The target is Group-specific protein, with the sequence: MAKIKVYQAKEENMETVKNIIDVEEQNPTAENLQSLYACVLDTEDMALPESYIEEDILIDSIEVMVNASQSKVRDLGAYDVIEVQNKGKKTQILLLADEEYEIIEG

The starting binder is a nanobody, numbered sequentially along its chain: QVQLQESGGGLVQPGGSLRLSCAASGFDFSRSIMSWVRQAPGEGREWVSSILPIGDFTYYADSVKGRFTIARDNVKNTLYLLMDSLKSDDTAVYYCARYARRSYVASWGQGTQVTVSS

This is the structural model for those sequences.
Amino acid sequence: MAKIKVYQAKEENMETVKNIIDVEEQNPTAENLQSLYACVLDTEDMALPESYIEEDILIDSIEVMVNASQSKVRDLGAYDVIEVQNKGKKTQILLLADEEYEIIEG
Amino acid sequence: QVQLQESGGGLVQPGGSLRLSCAASGFDFSRSIMSWVRQAPGEGREWVSSILPIGDFTYYADSVKGRFTIARDNVKNTLYLLMDSLKSDDTAVYYCARYARRSYVASWGQGTQVTVSS
């Protein structure tokens, strides 16, 4: 069972987040996620086939979930952070422009 | 070649029910996110519902939540939409769609007309 959280920068903080990622070339820290972002999706028991965790299917599935949510700041996109906790391990995916992403572990 | 063929539309009274079907071929249906989208005359497309490849994960527009049910049969490569408690505002052409990222549809069928009239 995987736990999924999705973070989106609050509208007032988007310029700060872009500066951290694009100009300072740093990944958002846990402090950044708490202070600059809103948690817009928080699942407890999402059963995902392991092949979906390793494929674009995971990101596409999360896009459906976020875009359907009333809690979203905006449609899923660049600068959003997806956190996957599976089998006791946390992995973060930072979404970037042009459908790119970066996997951050720890 | 991706092919999607919707069926099951028709004329129904308010409060009535319909079941739409979509036969799919030409792609790996069991690993695809599938959606229903509708369009009323003179209006833009409105997303109705999506189902992940894992068939227990379903999502609905607020306007249909609690009244519509999306389902899939990965053996028959068929997508369904069960519509209950239909209202005149549900009148539209309903399209079966294979989802692609960036919130646009990679392919869709020709649609099936649903008309709800008193």
């Amino acid at each position: 069972m995987a736990k999924i959280k999705v973070y989106q920068a609050k509208e007032e903080n988007m310029e700060t987040v872009k500066n951290i990622i694009d100009v300072e070339e740093q990944n958002p820290t846990a402090e950044n996620l708490q202070s600059l972002y809103a948690c817009v999706l928080d699942t407890e028991d999402m059963a995902l086939p392991e092949s979906y965790i390793e494929e674009d299917i995971l990101i596409d599935s999360i896009e459906v979930m976020v875009n359907a949510s009333q809690s979203k700041v905006r449609d899923l996109g660049a600068y959003d952070v997806i956190e996957v906790q599976n089998k006791g391990k946390k992995t973060q995916i930072l979404l970037l422009a042009d459908e790119e992403y970066e996997i951050i572990e720890g | 070649q991706v092919q999607l063929q919707e069926s099951g539309g028709g004329l129904v009274q308010p409060g009535g029910s319909l079941r739409l079907s979509c036969a799919a071929s030409g792609f790996d249906f069991s690993r695809s996110i599938m959606s229903w989208v509708r369009q009323a005359p003179g209006e833009g497309r409105e997303w109705v519902s999506s189902i992940l490849p894992i068939g227990d994960f379903t999502y609905y527009a607020d306007s249909v939540k609690g009244r519509f049910t999306i389902a899939r049969d990965n053996v028959k490569n068929t997508l369904y939409l069960l519509m209950d408690s239909l209202k005149s505002d549900d009148t539209a052409v309903y399209y079966c769609a294979r989802y692609a990222r960036r919130s646009y549809v990679a392919s869709w069928g020709q649609g099936t007309q649903v008309t709800v009239s008193s």

All the structures described here, and every gain, loss or neutral outcome, are computed rather than measured.

Round 1. What happens on changing the binder's phenylalanine 57 to valine and serine 103 to threonine? Phe57, in the CDR2 loop, rests against the target's Met46, while Ser103, in CDR3, hydrogen bonds to the target's Asn67.

Result: A predicted loss, so the starting sequence remains the working design. The variant cannot be placed reliably on the target. Valine may be too short to reach Met46, though the substitution at 103 could also be responsible.

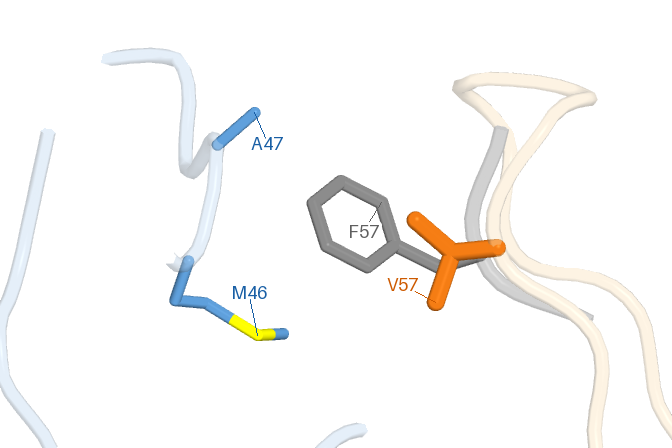
Phenylalanine 57 to valine, with the old side chain in gray, the new one in orange, and target Met46 and Ala47 in blue. These views use one predicted model apiece and draw its polar contacts as dashes; the discussion ignores those that don't recur across predictions.

Round 2. What about phenylalanine 57 to tyrosine, serine 103 to asparagine and tyrosine 104 to lysine? The same contacts with target Met46 and Asn67 are in play, and Tyr104 in CDR3 only grazes target Glu99.

Result: The combination is computed to be favorable and becomes the working design. Tyr57 stays against Met46 and adds a hydrogen bond to the backbone of target Ala47. Asn103 hydrogen bonds to Glu99, which Lys104 hardly reaches, while binder Arg102 loses its salt bridge there. Keeping the ring at 57 while adding a hydroxyl plausibly suits this target loop, which offers both a greasy side chain and polar backbone.

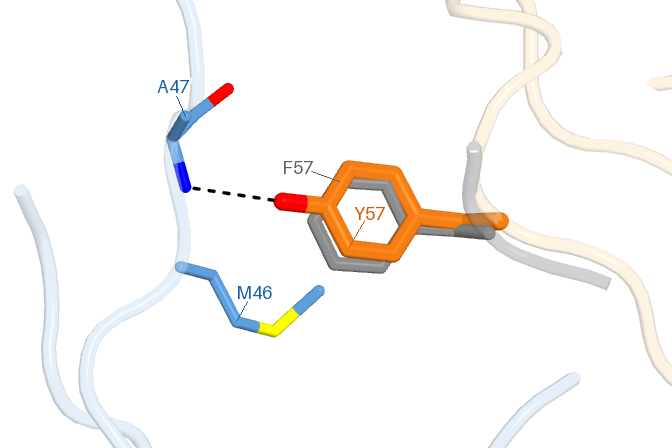
Phenylalanine 57 to tyrosine, beside target Met46 and Ala47.

Round 3. How does CDR2 respond to changing leucine 52 to alanine and isoleucine 54 to methionine? Leu52 lies against Ser61 on a target helix. Ile54 touches target Pro49 and Tyr52, and its backbone hydrogen bonds to that tyrosine.

Result: The predicted loss is large, and the pair is dropped. No dependable model of the complex emerges. Alanine probably leaves a gap against the helix, and flexible methionine may fit less snugly than isoleucine.

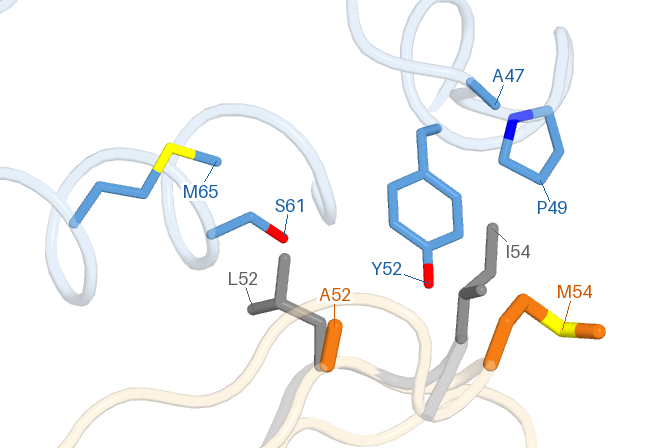
Leucine 52 to alanine and isoleucine 54 to methionine, overlaid on the earlier pose near target Pro49, Tyr52 and Ser61.

Round 4. What follows from changing proline 53 to phenylalanine and arginine 102 to proline? Pro53 in CDR2 sits against target Tyr52, and the backbone of Arg102 in CDR3 hydrogen bonds to target Glu63.

Result: This is computed to be unfavorable, and neither substitution stays. Phe53 keeps the Tyr52 contact and reaches target Ile57, but Pro102 makes no lasting contact. Proline has no backbone amide hydrogen to donate and restricts loop shape, which could explain the missing bond to Glu63.

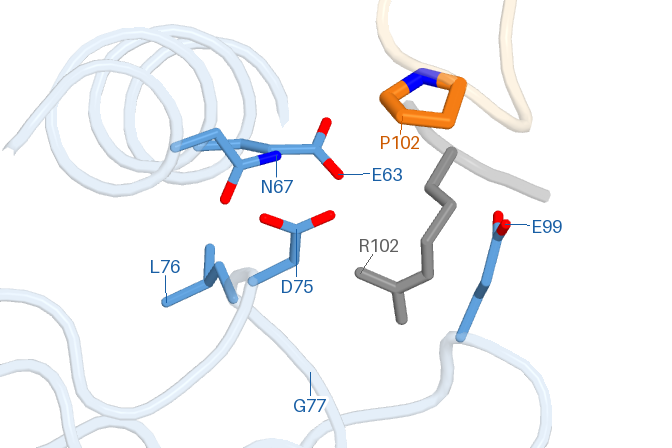
Arginine 102 to proline, with target residues including Glu63, Asn67 and Glu99.

Round 5. What is the effect of changing arginine 31 to glutamine and asparagine 103 to lysine? Arg31 in CDR1 forms a salt bridge with target Glu55 and leans on target Ile57, while Asn103 bonds to target Glu99.

Result: The prediction is essentially unchanged, and the working design stands. Gln31 only brushes target Ser51 and Ile57, Lys103 finds no steady partner, and binder Ile33 picks up Ile57. The lost polar contacts seem dispensable, perhaps because water competes for them.

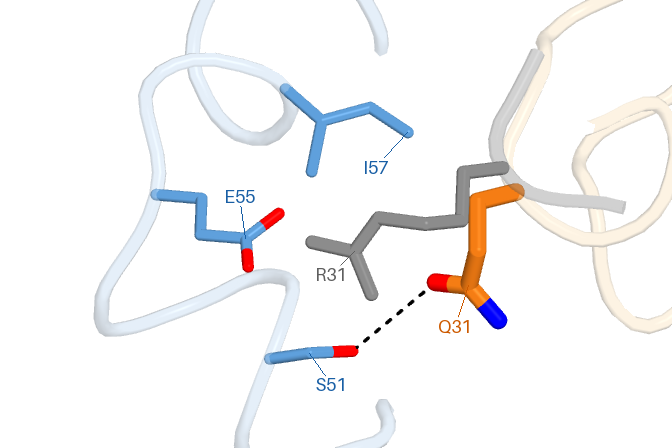
Arginine 31 to glutamine, near target Ser51, Glu55 and Ile57.

Round 6. How do leucine 52 to serine and isoleucine 54 to phenylalanine fare? These are again the CDR2 residues that cover target Ser61, Pro49 and Tyr52.

Result: They are computed to be strongly unfavorable and are discarded. The variant's placement is uncertain, but a small polar serine may give up useful packing, and a rigid ring at 54 may crowd the target.

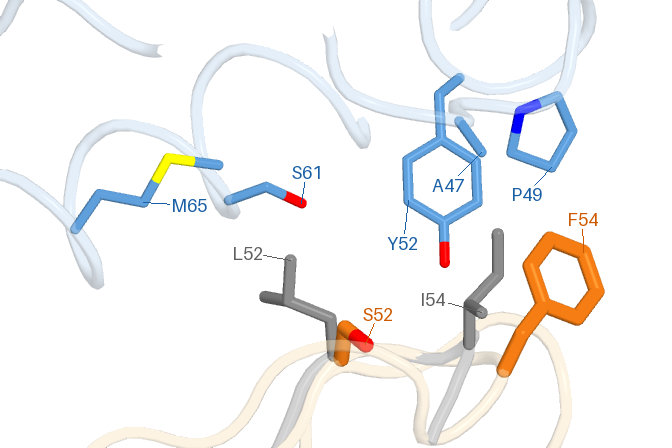
Leucine 52 to serine and isoleucine 54 to phenylalanine, overlaid on the earlier pose near target Pro49, Tyr52 and Ser61.

Round 7. What comes of leucine 52 to tryptophan, isoleucine 54 to leucine and arginine 101 to proline? Besides the same CDR2 pair, this involves Arg101 in CDR3, which forms salt bridges with the target's Asp56 and Asp60 and lies along its Ile59 and Glu63.

Result: A large predicted loss leaves the working design as it is. With no trustworthy pose, the cause is open. Tryptophan may be too bulky beside the helix, and proline removes a positive charge facing an acidic patch.

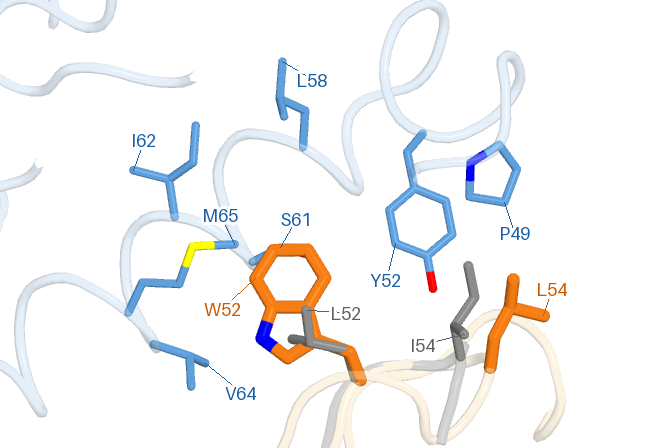
Leucine 52 to tryptophan and isoleucine 54 to leucine, overlaid on the earlier pose near target Tyr52, Ser61, Val64 and Met65.

Round 8. Where do arginine 31 to tryptophan and tyrosine 59 to isoleucine lead? Arg31 pairs with target Glu55, and Tyr59 in CDR2 covers Val64, Met65 and Ala68 on the target helix.

Result: The computed effect is neutral, and the pair is not adopted. Trp31 trades the salt bridge for packing across target Ser51, Tyr52, Glu55 and Ile57. Ile59 covers the same patch as tyrosine, which suggests that this contact is mainly hydrophobic.

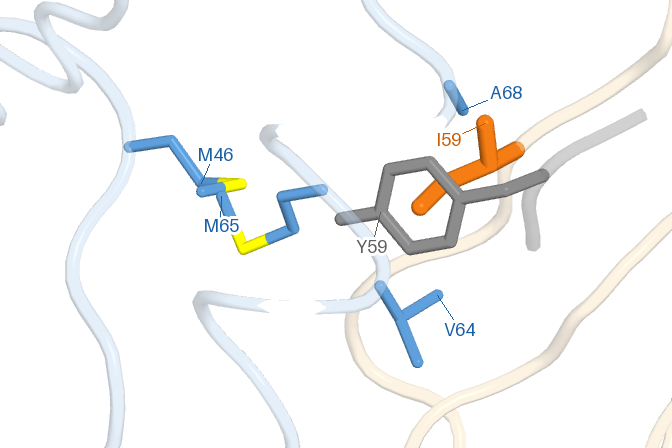
Tyrosine 59 to isoleucine, with target Met46, Val64, Met65 and Ala68.

Round 9. What if the substitutions are glycine 55 to alanine and asparagine 103 to valine? Gly55 in CDR2 has no stable contact, whereas Asn103 hydrogen bonds to target Glu99.

Result: The pair brings a predicted loss and is set aside. Neither new residue engages the target. Binder Ile54 shifts from target Pro49 to Leu48, and CDR2 loses its hydrogen bonds to target Tyr52 and Ala47. Since round 5 gives up the Glu99 bond without a net cost, that bond alone is an unlikely explanation.

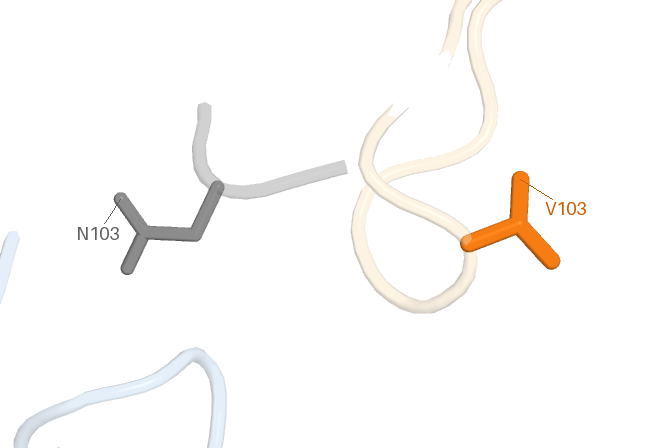
Asparagine 103 to valine, with the old binder overlaid on the new pose and no target residue near enough to draw.

Round 10. How does the design take tyrosine 59 to tryptophan and alanine 100 to tyrosine? Tyr59 sits on target Val64, Met65 and Ala68, and Ala100 in CDR3 just reaches target Glu63.

Result: The variant is computed to be much less favorable and goes no further. It has no well-defined position on the target. Both substitutions add bulk close to the helix, so crowding is a reasonable guess.

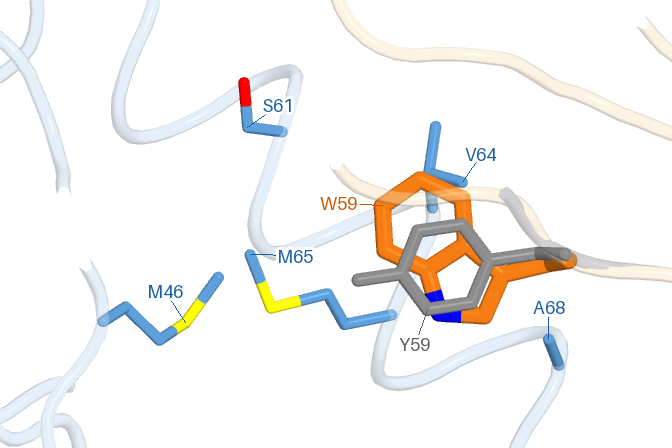
Tyrosine 59 to tryptophan, overlaid on the earlier pose near target Val64, Met65 and Ala68.

Round 11. What do alanine 100 to threonine and valine 105 to phenylalanine do in CDR3? Ala100 skims target Glu63, and Val105 has no regular contact with the target.

Result: A predicted gain, and both enter the working design. Thr100 only grazes target Asp60, and Phe105 makes no steady contact. Binder Arg101, however, exchanges its salt bridge with Asp60 for a backbone hydrogen bond, and now touches target Glu99 and bonds to its backbone. The benefit may be indirect, through the shape of the loop.

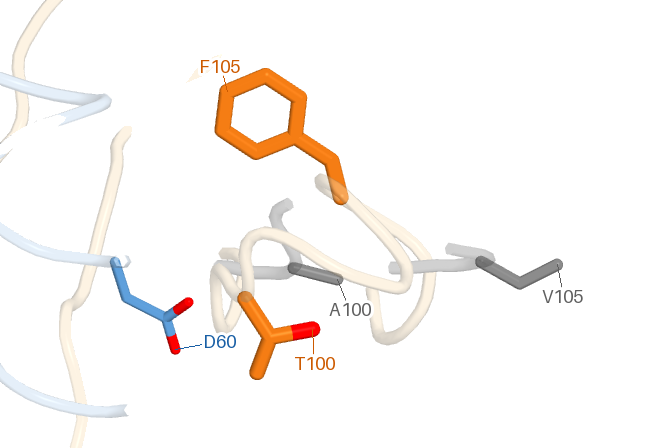
Alanine 100 to threonine and valine 105 to phenylalanine, with target Asp60.

Round 12. What about leucine 52 to isoleucine with asparagine 103 to serine? Leu52 touches target Ser61, while Asn103 no longer has a consistent partner in the current model.

Result: This pair is computed to be favorable and is carried forward. Ile52 contacts target Val64 and Met65 as well as Ser61, and Ser103 stays unengaged. Nearby, binder Pro53 gains target Ile57 and binder Ile54 moves from target Pro49 to Leu48, although binder Tyr57 loses its hydrogen bond. Isoleucine branches closer to the backbone than leucine and may fit the helix better, but its effect is not isolated.

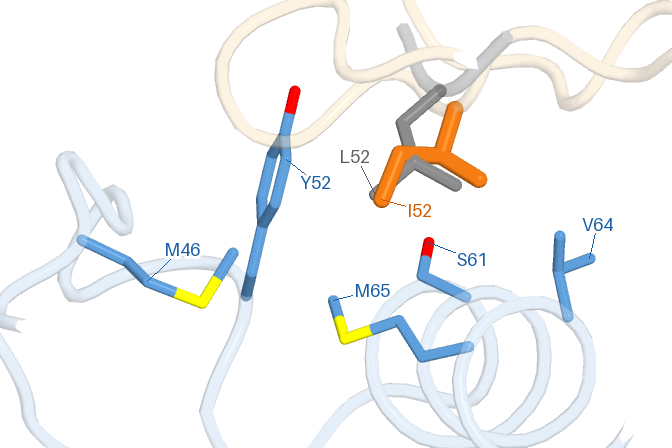
Leucine 52 to isoleucine, with target residues including Ser61, Val64 and Met65.

Round 13. What happens with arginine 31 to threonine, isoleucine 33 to valine and tyrosine 99 to phenylalanine? In CDR1, Arg31 now rests on target Tyr52, and Ile33 on target Asp60, Ser61 and Val64. Tyr99 in CDR3 touches Val64 and hydrogen bonds to target Glu63.

Result: There is no clear predicted change, so none is kept. Thr31 meets target Ile57, Val33 retains only Asp60, and Phe99 keeps its packing without the hydrogen bond. Binder Arg101 also loses contacts, and the structure does not readily explain why all this is tolerated.

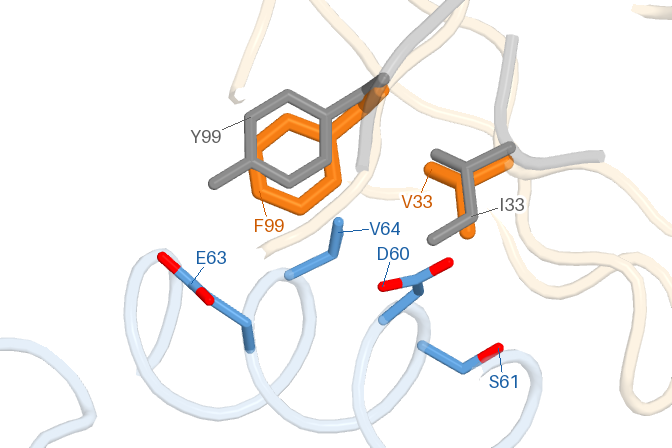
Isoleucine 33 to valine and tyrosine 99 to phenylalanine, with target Asp60, Ser61, Glu63 and Val64.

Round 14. How do serine 50 to aspartate and tyrosine 59 to phenylalanine play out? Ser50 in CDR2 lightly touches target Val64, part of the patch that Tyr59 covers.

Result: The outcome is a large predicted loss, and the working design is retained. Phe59 preserves tyrosine's contacts, while Asp50 presses against Val64. The likelier culprit is aspartate, which puts a negative charge against a hydrophobic spot on an acidic target, though the missing hydroxyl at 59 could contribute.

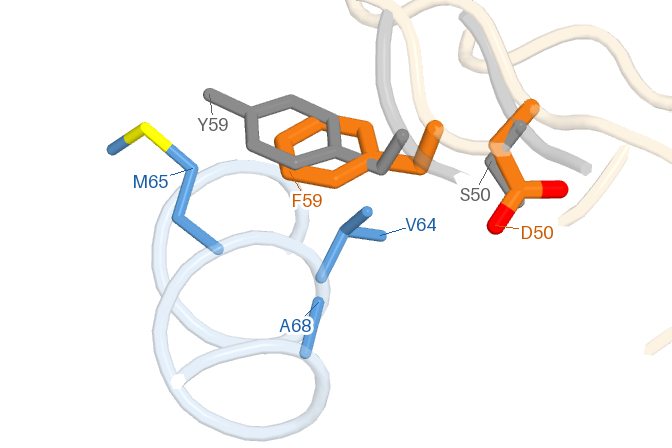
Serine 50 to aspartate and tyrosine 59 to phenylalanine, with target Val64, Met65 and Ala68.

Round 15. What is the effect of glycine 55 to alanine alongside phenylalanine 105 to tyrosine? Gly55 now brushes target Ala47, and Phe105 has no settled contact.

Result: Together they give a predicted gain and join the working design. Neither holds on to the target. The backbone of binder Pro53 gains a hydrogen bond to target Tyr52, while binder Tyr99 leaves target Val64 and binder Lys104 loses a salt bridge to target Glu63. These contacts offer no clear explanation. Alanine might stiffen CDR2, but it is also part of the loss in round 9, so any benefit may depend on the surrounding sequence.

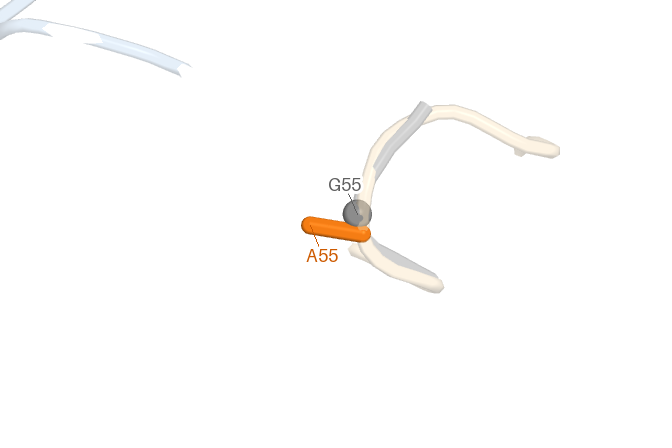
Glycine 55 to alanine, with no target residue close enough to show.

Round 16. What follows from isoleucine 52 to leucine and tyrosine 99 to phenylalanine? Ile52 spans target Ser61, Val64 and Met65, and Tyr99 hydrogen bonds to target Glu63.

Result: The pair is computed to be unfavorable and is left behind. Leu52 reaches the same residues, and Phe99 touches Glu63 and Val64 without the hydrogen bond. Binder Pro53 loses its bond to target Tyr52, and binder Arg101 its salt bridge to target Asp60. Read with rounds 12 and 13, this suggests that isoleucine's shape matters at 52.

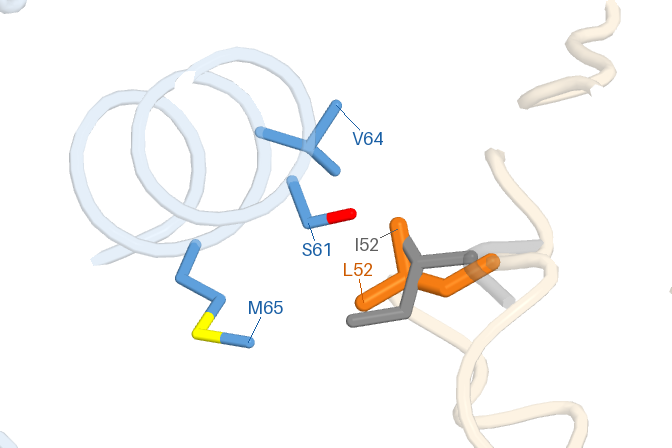
Isoleucine 52 to leucine, against target Ser61, Val64 and Met65.

Round 17. Where do arginine 31 to isoleucine, tyrosine 59 to aspartate and arginine 102 to glycine take the design? Arg31 touches target Tyr52, and Tyr59 covers target Val64, Met65 and Ala68. Arg102 now forms salt bridges with target Asp56 and Glu100.

Result: A large loss is predicted, and all three are rejected. Ile31 moves to target Ile57, Asp59 keeps only Ala68, and Gly102 offers just a backbone hydrogen bond to target Glu63. Putting a charge on the hydrophobic patch and removing the salt bridges probably both hurt.

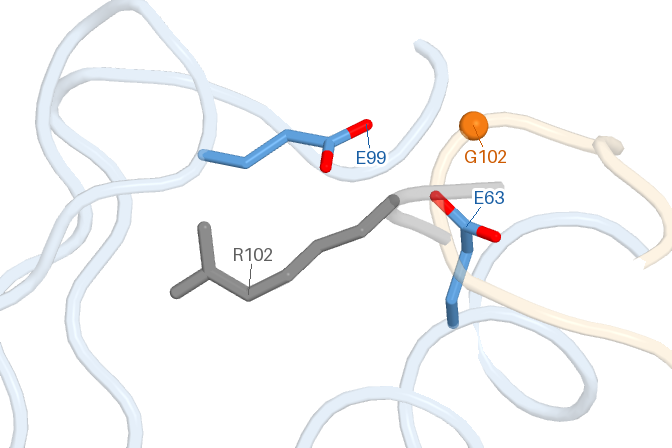
Arginine 102 to glycine, with the old binder overlaid on the new pose near target Glu63 and Glu99.

Round 18. How do arginine 31 to methionine, proline 53 to tyrosine and tyrosine 59 to leucine fare? Arg31 and Pro53 both touch target Tyr52, with Pro53 also bonding to it and contacting target Ile57. Tyr59 occupies its usual patch on the helix.

Result: The set is computed to be strongly unfavorable and is not kept. Met31 has no stable contact, Tyr53 retains only Ile57, and Leu59 misses target Ala68. Binder Ile54 and Tyr57 also come away from target Tyr52 and Met46, respectively. Replacing the compact proline may distort CDR2, which would fit round 4, though neither round tests it alone.

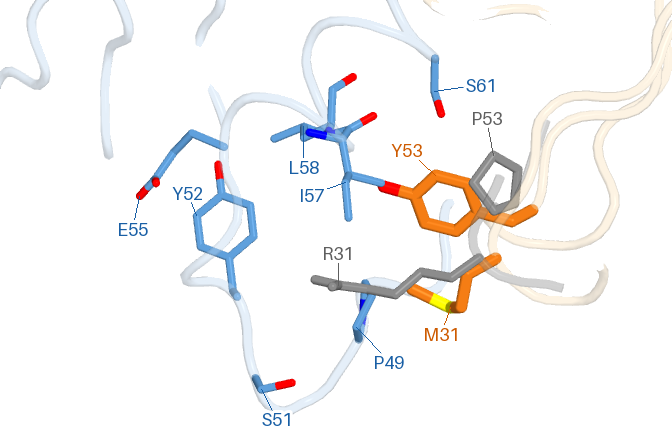
Proline 53 to tyrosine and arginine 31 to methionine, with target residues including Tyr52, Glu55 and Ile57.

The best design overall is the one from round 15: QVQLQESGGGLVQPGGSLRLSCAASGFDFSRSIMSWVRQAPGEGREWVSSIIPIADYTYYADSVKGRFTIARDNVKNTLYLLMDSLKSDDTAVYYCARYTRRSKYASWGQGTQVTVSS

It shows a large predicted gain over the start, with a confidently modelled interface. It carries Ile52, Ala55, Tyr57, Thr100, Lys104 and Tyr105, and position 103 is back to its original serine.

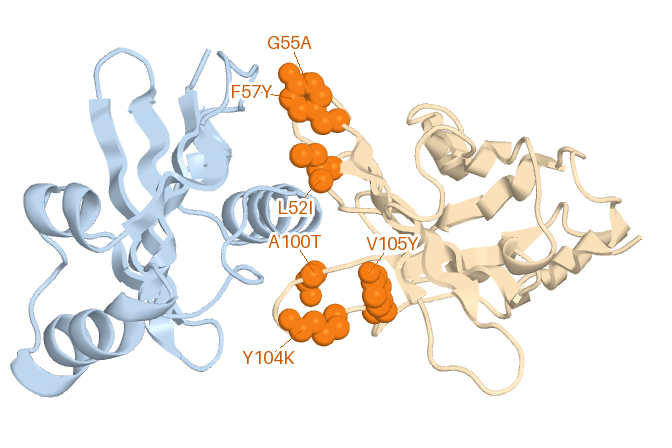
The whole final complex, with the target in pale blue, the binder in pale orange, and side chains that differ from the start as orange spheres.

What does this target want from a binder? The predictions favor closely fitted hydrophobic side chains against its helix: isoleucine at binder position 52 on target Ser61, Val64 and Met65, and tyrosine at 59, or possibly isoleucine, extending to target Ala68. Beside these, they favor binder Pro53 and Ile54 around target Tyr52, and an aromatic residue such as tyrosine at 57 on target Met46.

In CDR3 they favor arginines at 101 and 102, facing the target's acidic Asp56, Asp60, Glu99 and Glu100, with a ring at binder position 99 against target Glu63. Binder Ala55, Thr100 and Tyr105 accompany predicted gains with little direct contact, while position 31 appears permissive.

The predictions disfavor designs with aspartate near target Val64, very small or very bulky residues at binder position 52, large rings at 53, 54 or 100, tryptophan at 59, or proline or glycine in place of the CDR3 arginines. Because every round changes several residues together, each of these single-position preferences remains an inference.